Student: A phenylalanine on a helix, near a tyrosine and a tryptophan, marks this site on a DUF5071 domain-containing protein from Planctomycetota.

The target sequence is: MAIDVREHLPRDKFDIANAEALIALGHPAVSPVLPDLLEWLQDCNWPVSKPIGDFLTTLPNEMAPLIWTVLRGNDHVWKYWCIFRLISTMPADTAEQFRSELARLAEDPTETERQEELHEVAKDALNVLWPSDGG

The starting binder, a nanobody, is: EVQLVESGGGLVQPGGSLRLSCVGSGRSLSLYFVGWYRQAPGQEPEFLARIRKTGKTEYADSVKGRFTISRDLAKSTVYLQMDYLKPEDTAVYYCNALLFGTAENAWGQGTQVTVSS

Predicted structure:
């Protein structure tokens, strides 16, 4: 019988116990709720976002298409944290798909992207993922 | 890794002010997001304020207008100025440093703030 992993979705930003229960089930059991888990990274100030973020960094290939949904949207704070916590920690081969968009953010941000400092976090991610020679 | 030590807590009357300090050692705080959190007994931890490595600040709605985060990178110190303190501000206050692109998440041991008449 399939376990309904949705019963363990965090009920609020303080619900670390349910977050940890989902993490313990792991991939692939949690695949149906990965989009829901990503929503908790909208603000890494929330206590629940730390264990969720740490877990999602272990699933770069599964998270990449979900991160694209965020990047195509309008929530610049969420984009900031996706770049900060997830893209920047990916293996370089998985991160390569984001390289062109990170470069655009770094060099040609819109005004609202600049206000949220997406250019700054994009520069940081580019430097970590593809460092210049001599490091 | 960075080591953090909070100070500046104490007993203050309602309406009073305190300035907390978070001193970092081991690495420059310039590479970190540094934030302040608090936890009262029997309560969940609460985010208060954060300063990004660029200097951009963010505040929880509950303290906006009363609390101010700032930093002095030369002294490797981040401050939390707390004004108009209320009894519900009573808690242990922690600073936290988060390093970009890693799981590094350093916490201090905390400093007690007590607001009581």
């Amino acid at each position: 019988m399939a376990i309904d992993v949705r019963e363990h979705l965090p009920r609020d930003k303080f619900d670390i116990a349910n977050a940890e229960a989902l993490i313990a089930l792991g991939h692939p059991a949690v695949s149906p709720v990965l989009p829901d888990l990503l929503e908790w990274l909208q603000d890494c100030n929330w206590p629940v976002s730390k264990p969720i973020g740490d877990f999602l960094t272990t699933l770069p290939n599964e998270m990449a298409p979900l991160i694209w949904t965020v990047l195509r949207g309008n929530d610049h704070v969420w984009k900031y944290w996706c770049i900060f916590r997830l893209i920047s920690t990916m293996p370089a081969d998985t991160a390569e798909q984001f390289r062109s968009e990170l470069a655009r953010l770094a060099e040609d941000p819109t005004e609202t992207e600049r206000q949220e400092e997406l250019h700054e976090v994009a520069k940081d991610a580019l430097n970590v993922l593809w460092p210049s020679d001599g490091g | 890794e960075v080591q953090l030590v909070e100070s500046g807590g104490g007993l203050v009357q309602p309406g009073g002010s305190l300035r907390l300090s978070c001193v970092g050692s081991g690495r420059s705080l310039s590479l970190y997001f540094v934030g302040w959190y608090r936890q009262a007994p029997g309560q969940e931890p609460e985010f208060l304020a954060r300063i990004r490595k660029t200097g951009k600040t963010e505040y929880a709605d509950s303290v906006k207008g009363r609390f101010t985060i700032s930093r002095d990178l030369a002294k490797s110190t981040v401050y939390l100025q707390m004004d108009y303190l209320k009894p519900e501000d009573t808690a242990v206050y922690y600073c936290n440093a988060l390093l970009f692109g890693t799981a590094e998440n350093a916490w201090g041991q905390g400093t007690q703030v007590t607001v009581s008449s």

Tutor: That is target F84, which forms an aromatic patch with Y80 and W81. The site also has an acidic stretch, with E116, E117, E120 and D124. Numbering runs sequentially along each chain, not by an antibody scheme. All structures here come from models, and the effects on binding are computed from them rather than measured. Each trial puts a mutation into the template, meaning the best design so far.

Student: What does K53->M do in the binder's CDR2?

Tutor: Predicted binding is reduced. K53 forms a salt bridge with target D124, and the methionine variant cannot be placed reliably. Methionine is similarly long but neutral, so the charge probably matters.

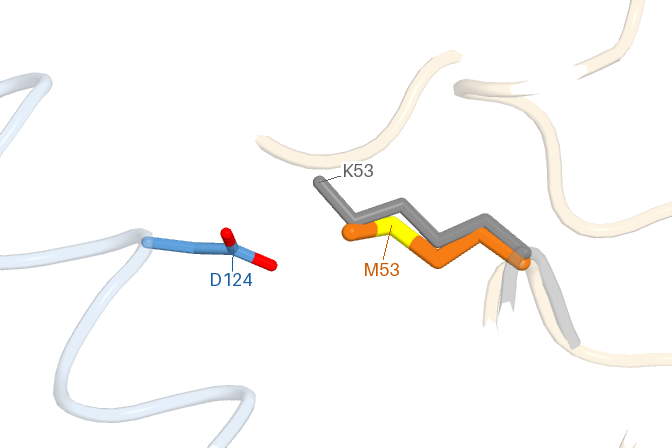
K53->M beside target D124, with the variant laid onto the template's pose, the old side chain gray, the new one orange and the target residue blue. Throughout, dashed lines are the polar contacts of just the one model drawn; only those that persist from model to model count as bonds in the text.

Student: And F33->Y, in CDR1?

Tutor: Predicted binding is essentially unchanged, so F33 stays. Its ring rests against target Y80, W81 and F84. Tyrosine adds a hydrogen bond to Y80 but leaves W81, perhaps an even trade.

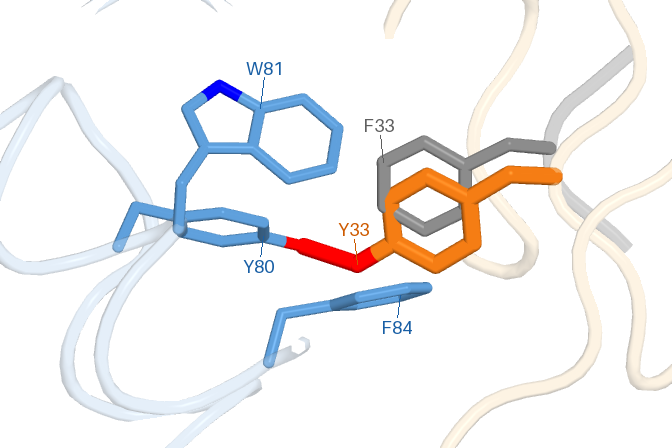
F33->Y with target Y80, W81 and F84.

Student: What about R52->G, in CDR2?

Tutor: The calculation disfavors it. R52 lies against target Y80, hydrogen-bonds to the backbone of E116, and forms salt bridges with E116 and E117. Glycine has no side chain for any of this, and no dependable pose emerges.

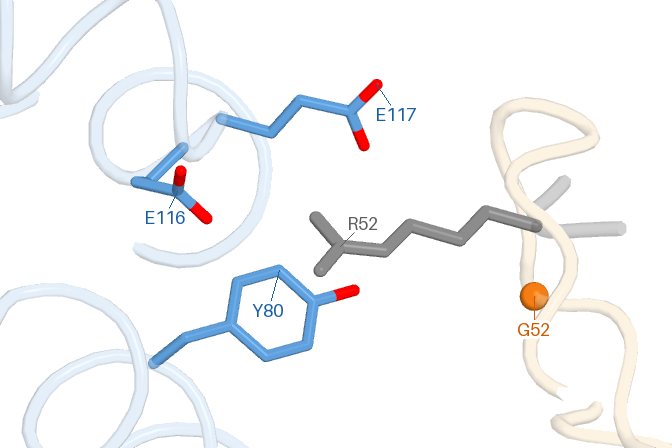
R52->G with target Y80, E116 and E117.

Student: How does L98->I fare in CDR3?

Tutor: The modelled interaction is about as strong as before, and L98 is kept. Leucine contacts target F84, while isoleucine also reaches W81, to no evident benefit.

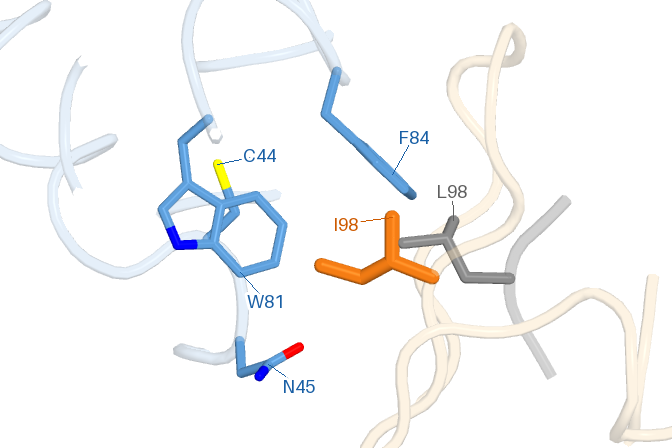
L98->I with target C44, N45, W81 and F84.

Student: And L98->A?

Tutor: Again, predicted binding is about the same and the template stands. Alanine only grazes target F84, which suggests that leucine's packing there contributes little in this template.

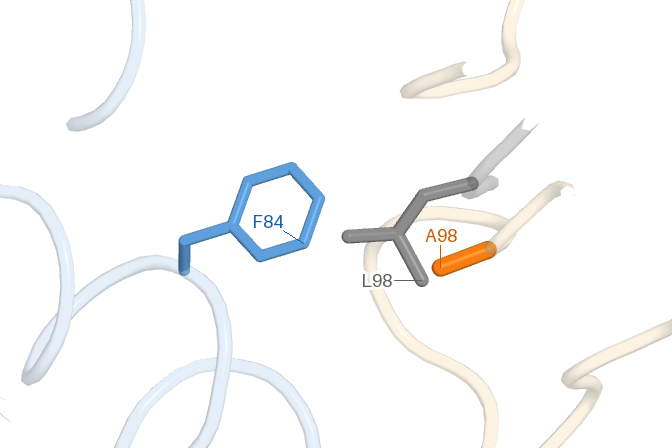
L98->A beside target F84.

Student: What happens with F33->A?

Tutor: The calculation has no real preference, so F33 remains. Alanine gives up target Y80 and W81 and hardly reaches F84. The contacts don't explain why losing the ring costs so little.

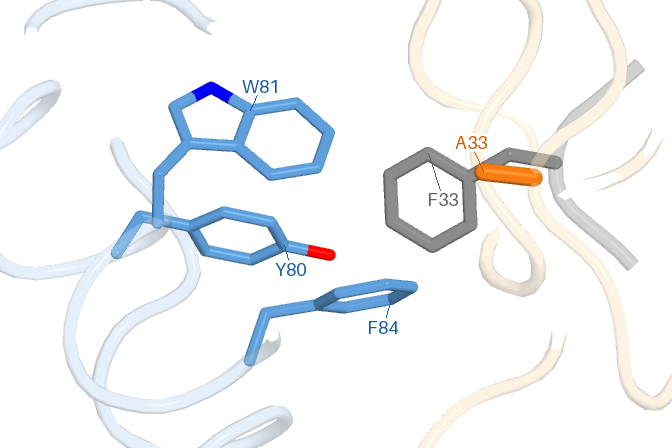
F33->A with target Y80, W81 and F84.

Student: What does R52->L give?

Tutor: The modelled interaction gets weaker, and the binder's placement becomes uncertain. Leucine offers hydrophobic bulk but cannot pair with target E116 and E117, so bulk alone seems a poor substitute for arginine.

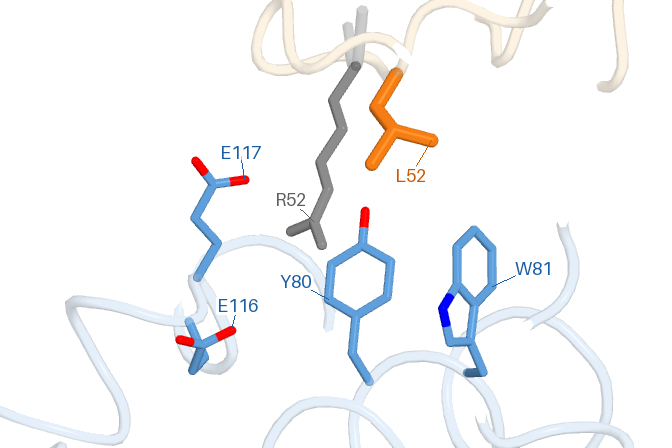
R52->L with target Y80, W81, E116 and E117.

Student: And F33->K?

Tutor: It is strongly disfavored by the calculation, with no trustworthy pose. Since alanine is tolerated, the missing ring is unlikely to be the cause. More plausibly, burying a charge against target Y80, W81 and F84 is costly.

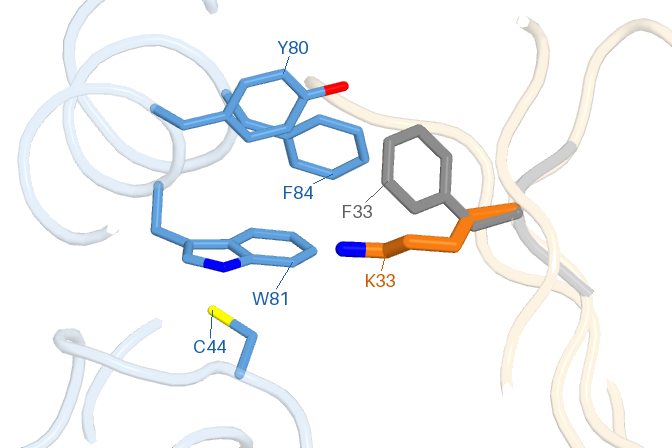
F33->K, laid onto the template's pose, with target C44, Y80, W81 and F84.

Student: How about F100->T, in CDR3?

Tutor: Predicted binding drops. F100 spreads across target F84, S88, V121, D124, A125 and V128, whereas the threonine variant finds no convincing placement. A small, polar, branched side chain may fit this largely nonpolar surface poorly.

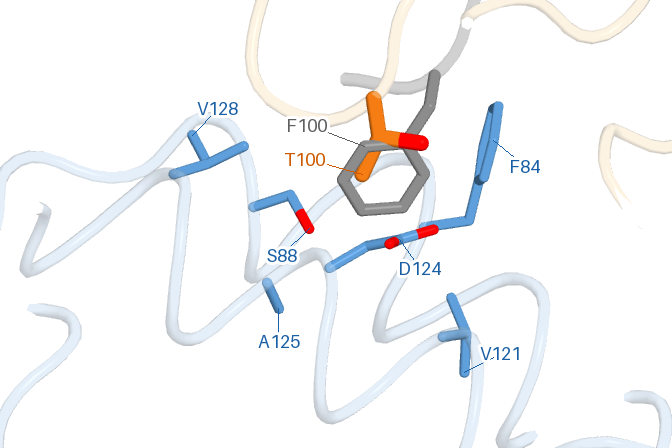
F100->T with target F84, S88, V121, D124, A125 and V128.

Student: What comes of R52->N?

Tutor: This mutation is disfavored by the calculation, and the pose is unresolved. Asparagine can form hydrogen bonds but is short and neutral. Together with glycine and leucine, it suggests that target E116 and E117 call for arginine's reach and charge.

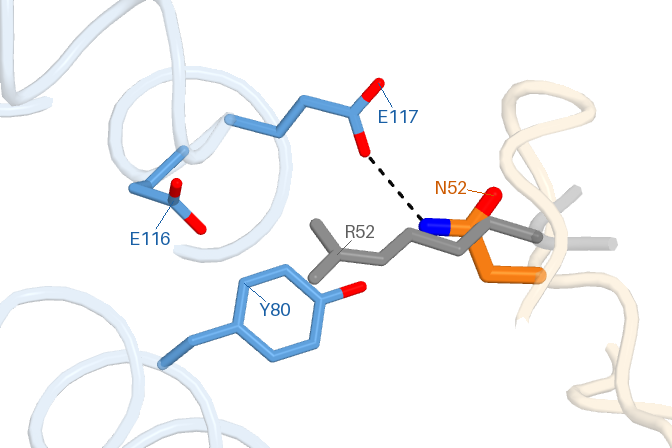
R52->N with target Y80, E116 and E117.

Student: And T54->V, in the same loop?

Tutor: It weakens the modelled interaction. T54 sits against target E117 and E120 and hydrogen-bonds to E117, while the valine variant has no reliable pose. Valine is nearly the same shape, with a methyl in place of the hydroxyl, so that hydroxyl probably matters.

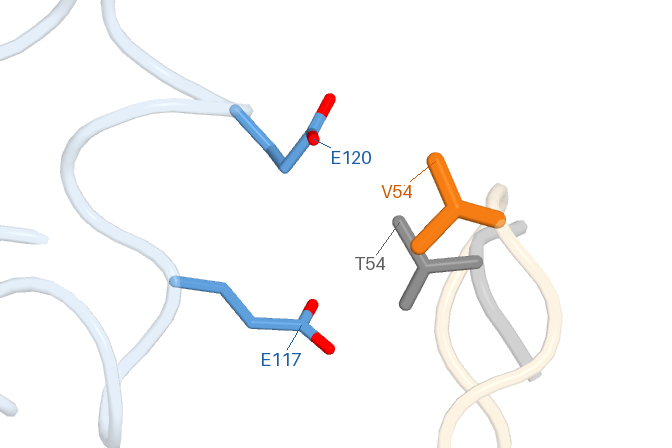
T54->V with target E117 and E120.

Student: What does R50->P do, at the start of CDR2?

Tutor: Predicted binding is improved, and this becomes the template. Arginine hydrogen-bonds to target N45 and leans on W81. Proline instead meets target C44, as binder F33 and F47 now do too. Removing a long, charged side chain may let the surfaces settle together.

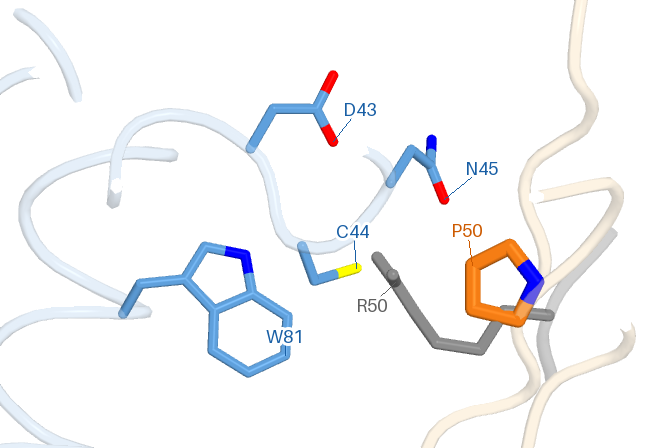
R50->P with target D43, C44, N45 and W81.

Student: And F100->L on that template?

Tutor: The modelled interaction gets much stronger, so L100 is carried forward with P50. Leucine keeps target F84, S88, D124 and V128 but lets go of V121 and A125. Binder Y37 and N96 gain hydrogen bonds to target K50, and the backbone of binder G101 gains one to target S88. Meanwhile, binder F33 and P50 leave target C44, and binder K56 loses its salt bridge to target E116. The smaller side chain may allow the whole nanobody to reseat.

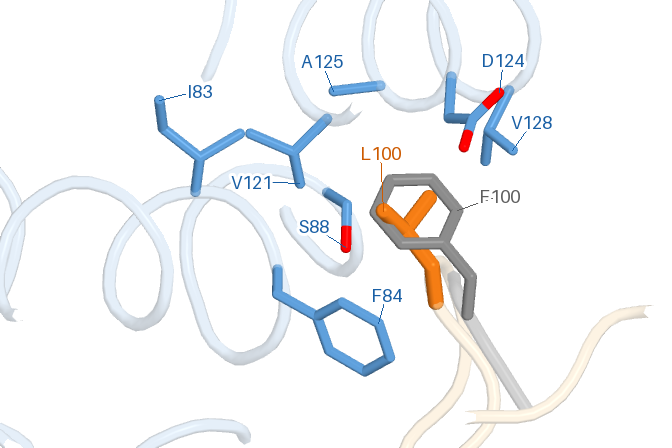
F100->L with target I83, F84, S88, V121, D124, A125 and V128.

Student: How does F33->L compare?

Tutor: Predicted binding is reduced, so F33 is retained. Leucine touches target W81 and F84, just as phenylalanine now does. Elsewhere, binder Y37 and N96 lose their hydrogen bonds to target K50, and binder E58 approaches the like-charged target E116. The cost seems to be indirect, and may depend on the template, since the starting design tolerates alanine here.

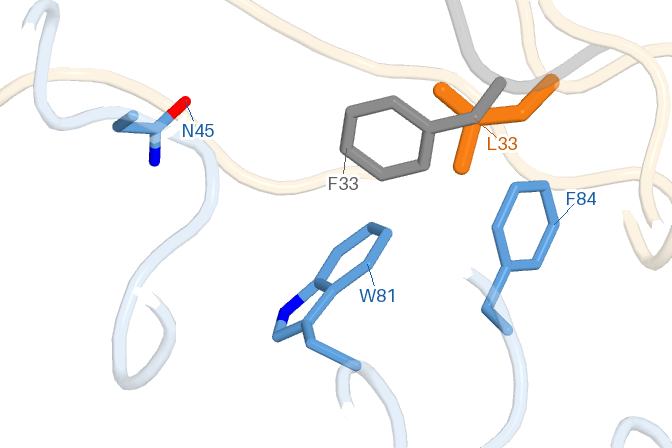
F33->L with target N45, W81 and F84.

Student: What about P50->M in the binder?

Tutor: It is strongly favored by the calculation, and M50 joins L100 in the template. Proline and methionine both merely brush target N45, although binder Y37 gains packing against that residue. So small a change in contacts does not account for so large a gain.

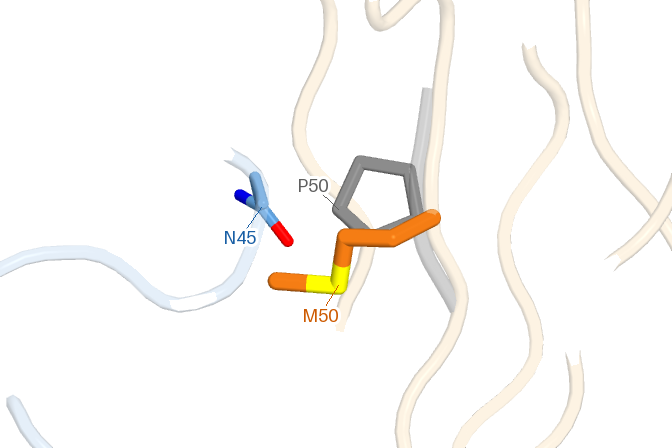
P50->M beside target N45.

Student: And L98->Y?

Tutor: Predicted binding falls sharply, and L98 stays. Leucine now rests on target F84 and R85, whereas tyrosine only skims target K50 and F84. Binder Y37 loses its packing and hydrogen bond with target N45, and binder F33 shifts from target W81 to Y80. New packing of binder M50 on target W81 and binder K53 on target D124 does not compensate. Given the earlier tolerance of isoleucine and alanine, tyrosine is probably too large.

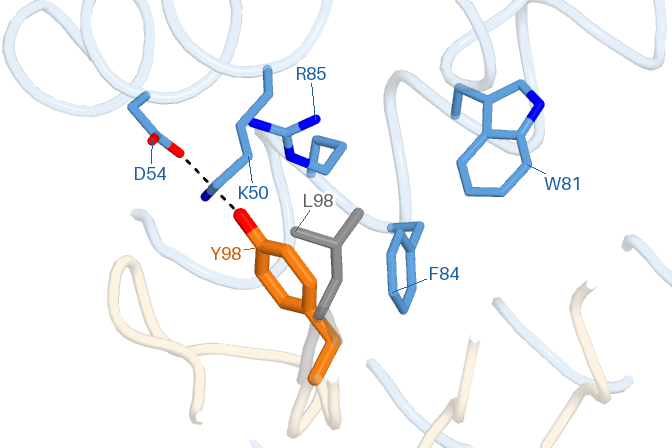
L98->Y with target K50, D54, W81, F84 and R85.

Student: What does L100->I do?

Tutor: The modelled interaction gets much weaker, so the template keeps leucine. Isoleucine holds target F84, S88 and D124 but swaps V128 for A125, and binder N96 and W107 lose their packing on target K50. Like threonine, isoleucine branches next to the backbone, which may not suit this position.

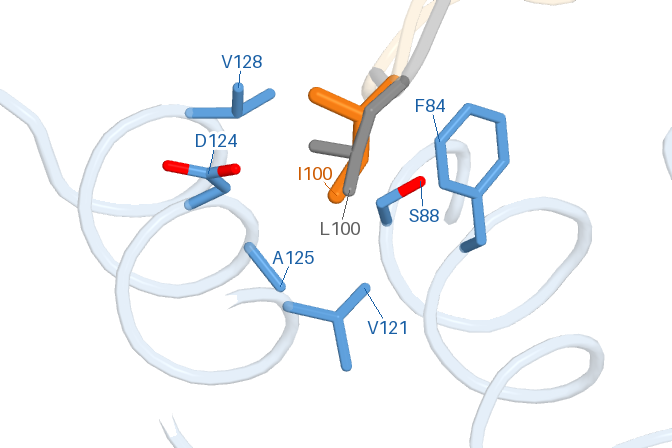
L100->I with target F84, S88, V121, D124, A125 and V128.

Student: Which design is best overall?

Tutor: The one carrying R50->M, reached by way of proline, and F100->L. Its predicted binding is greatly improved over the start, and its interface is modelled with confidence.

Its sequence is: EVQLVESGGGLVQPGGSLRLSCVGSGRSLSLYFVGWYRQAPGQEPEFLAMIRKTGKTEYADSVKGRFTISRDLAKSTVYLQMDYLKPEDTAVYYCNALLLGTAENAWGQGTQVTVSS

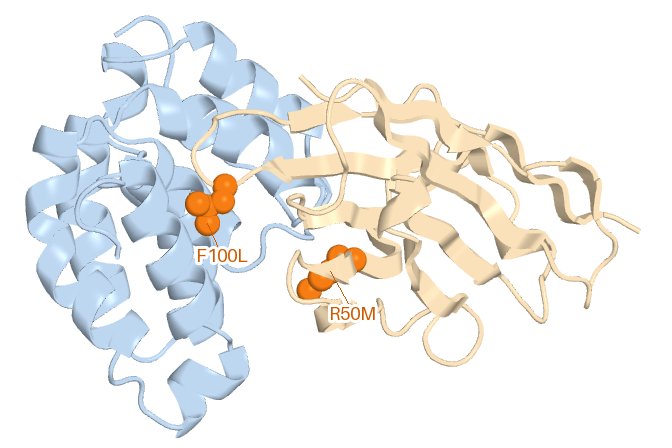
The final complex, with the target pale blue, the binder pale orange and the changed side chains, M50 and L100, as orange spheres.

Student: So what does this target want from a binder?

Tutor: Facing the acidic stretch, the predictions favor a charged and polar CDR2: R52 for target E116 and E117, K53 for D124, and the hydroxyl of T54 for E117. Every trial removing one of those groups is disfavored.

Around target F84, they favor uncharged side chains of suitable shape. Leucine is preferred at binder position 100, over phenylalanine and isoleucine, and threonine also fares poorly. Position 98 accepts small or medium aliphatic residues in the starting design, but tyrosine is disfavored later. Position 33 is safest as phenylalanine, with lysine and leucine to be avoided.

At binder position 50, the predictions favor uncharged residues, with methionine the best of those tried. They also tend to favor designs in which binder Y37 and N96 stay engaged with the target's N45 and K50 region, contacts that come and go with mutations elsewhere in the binder.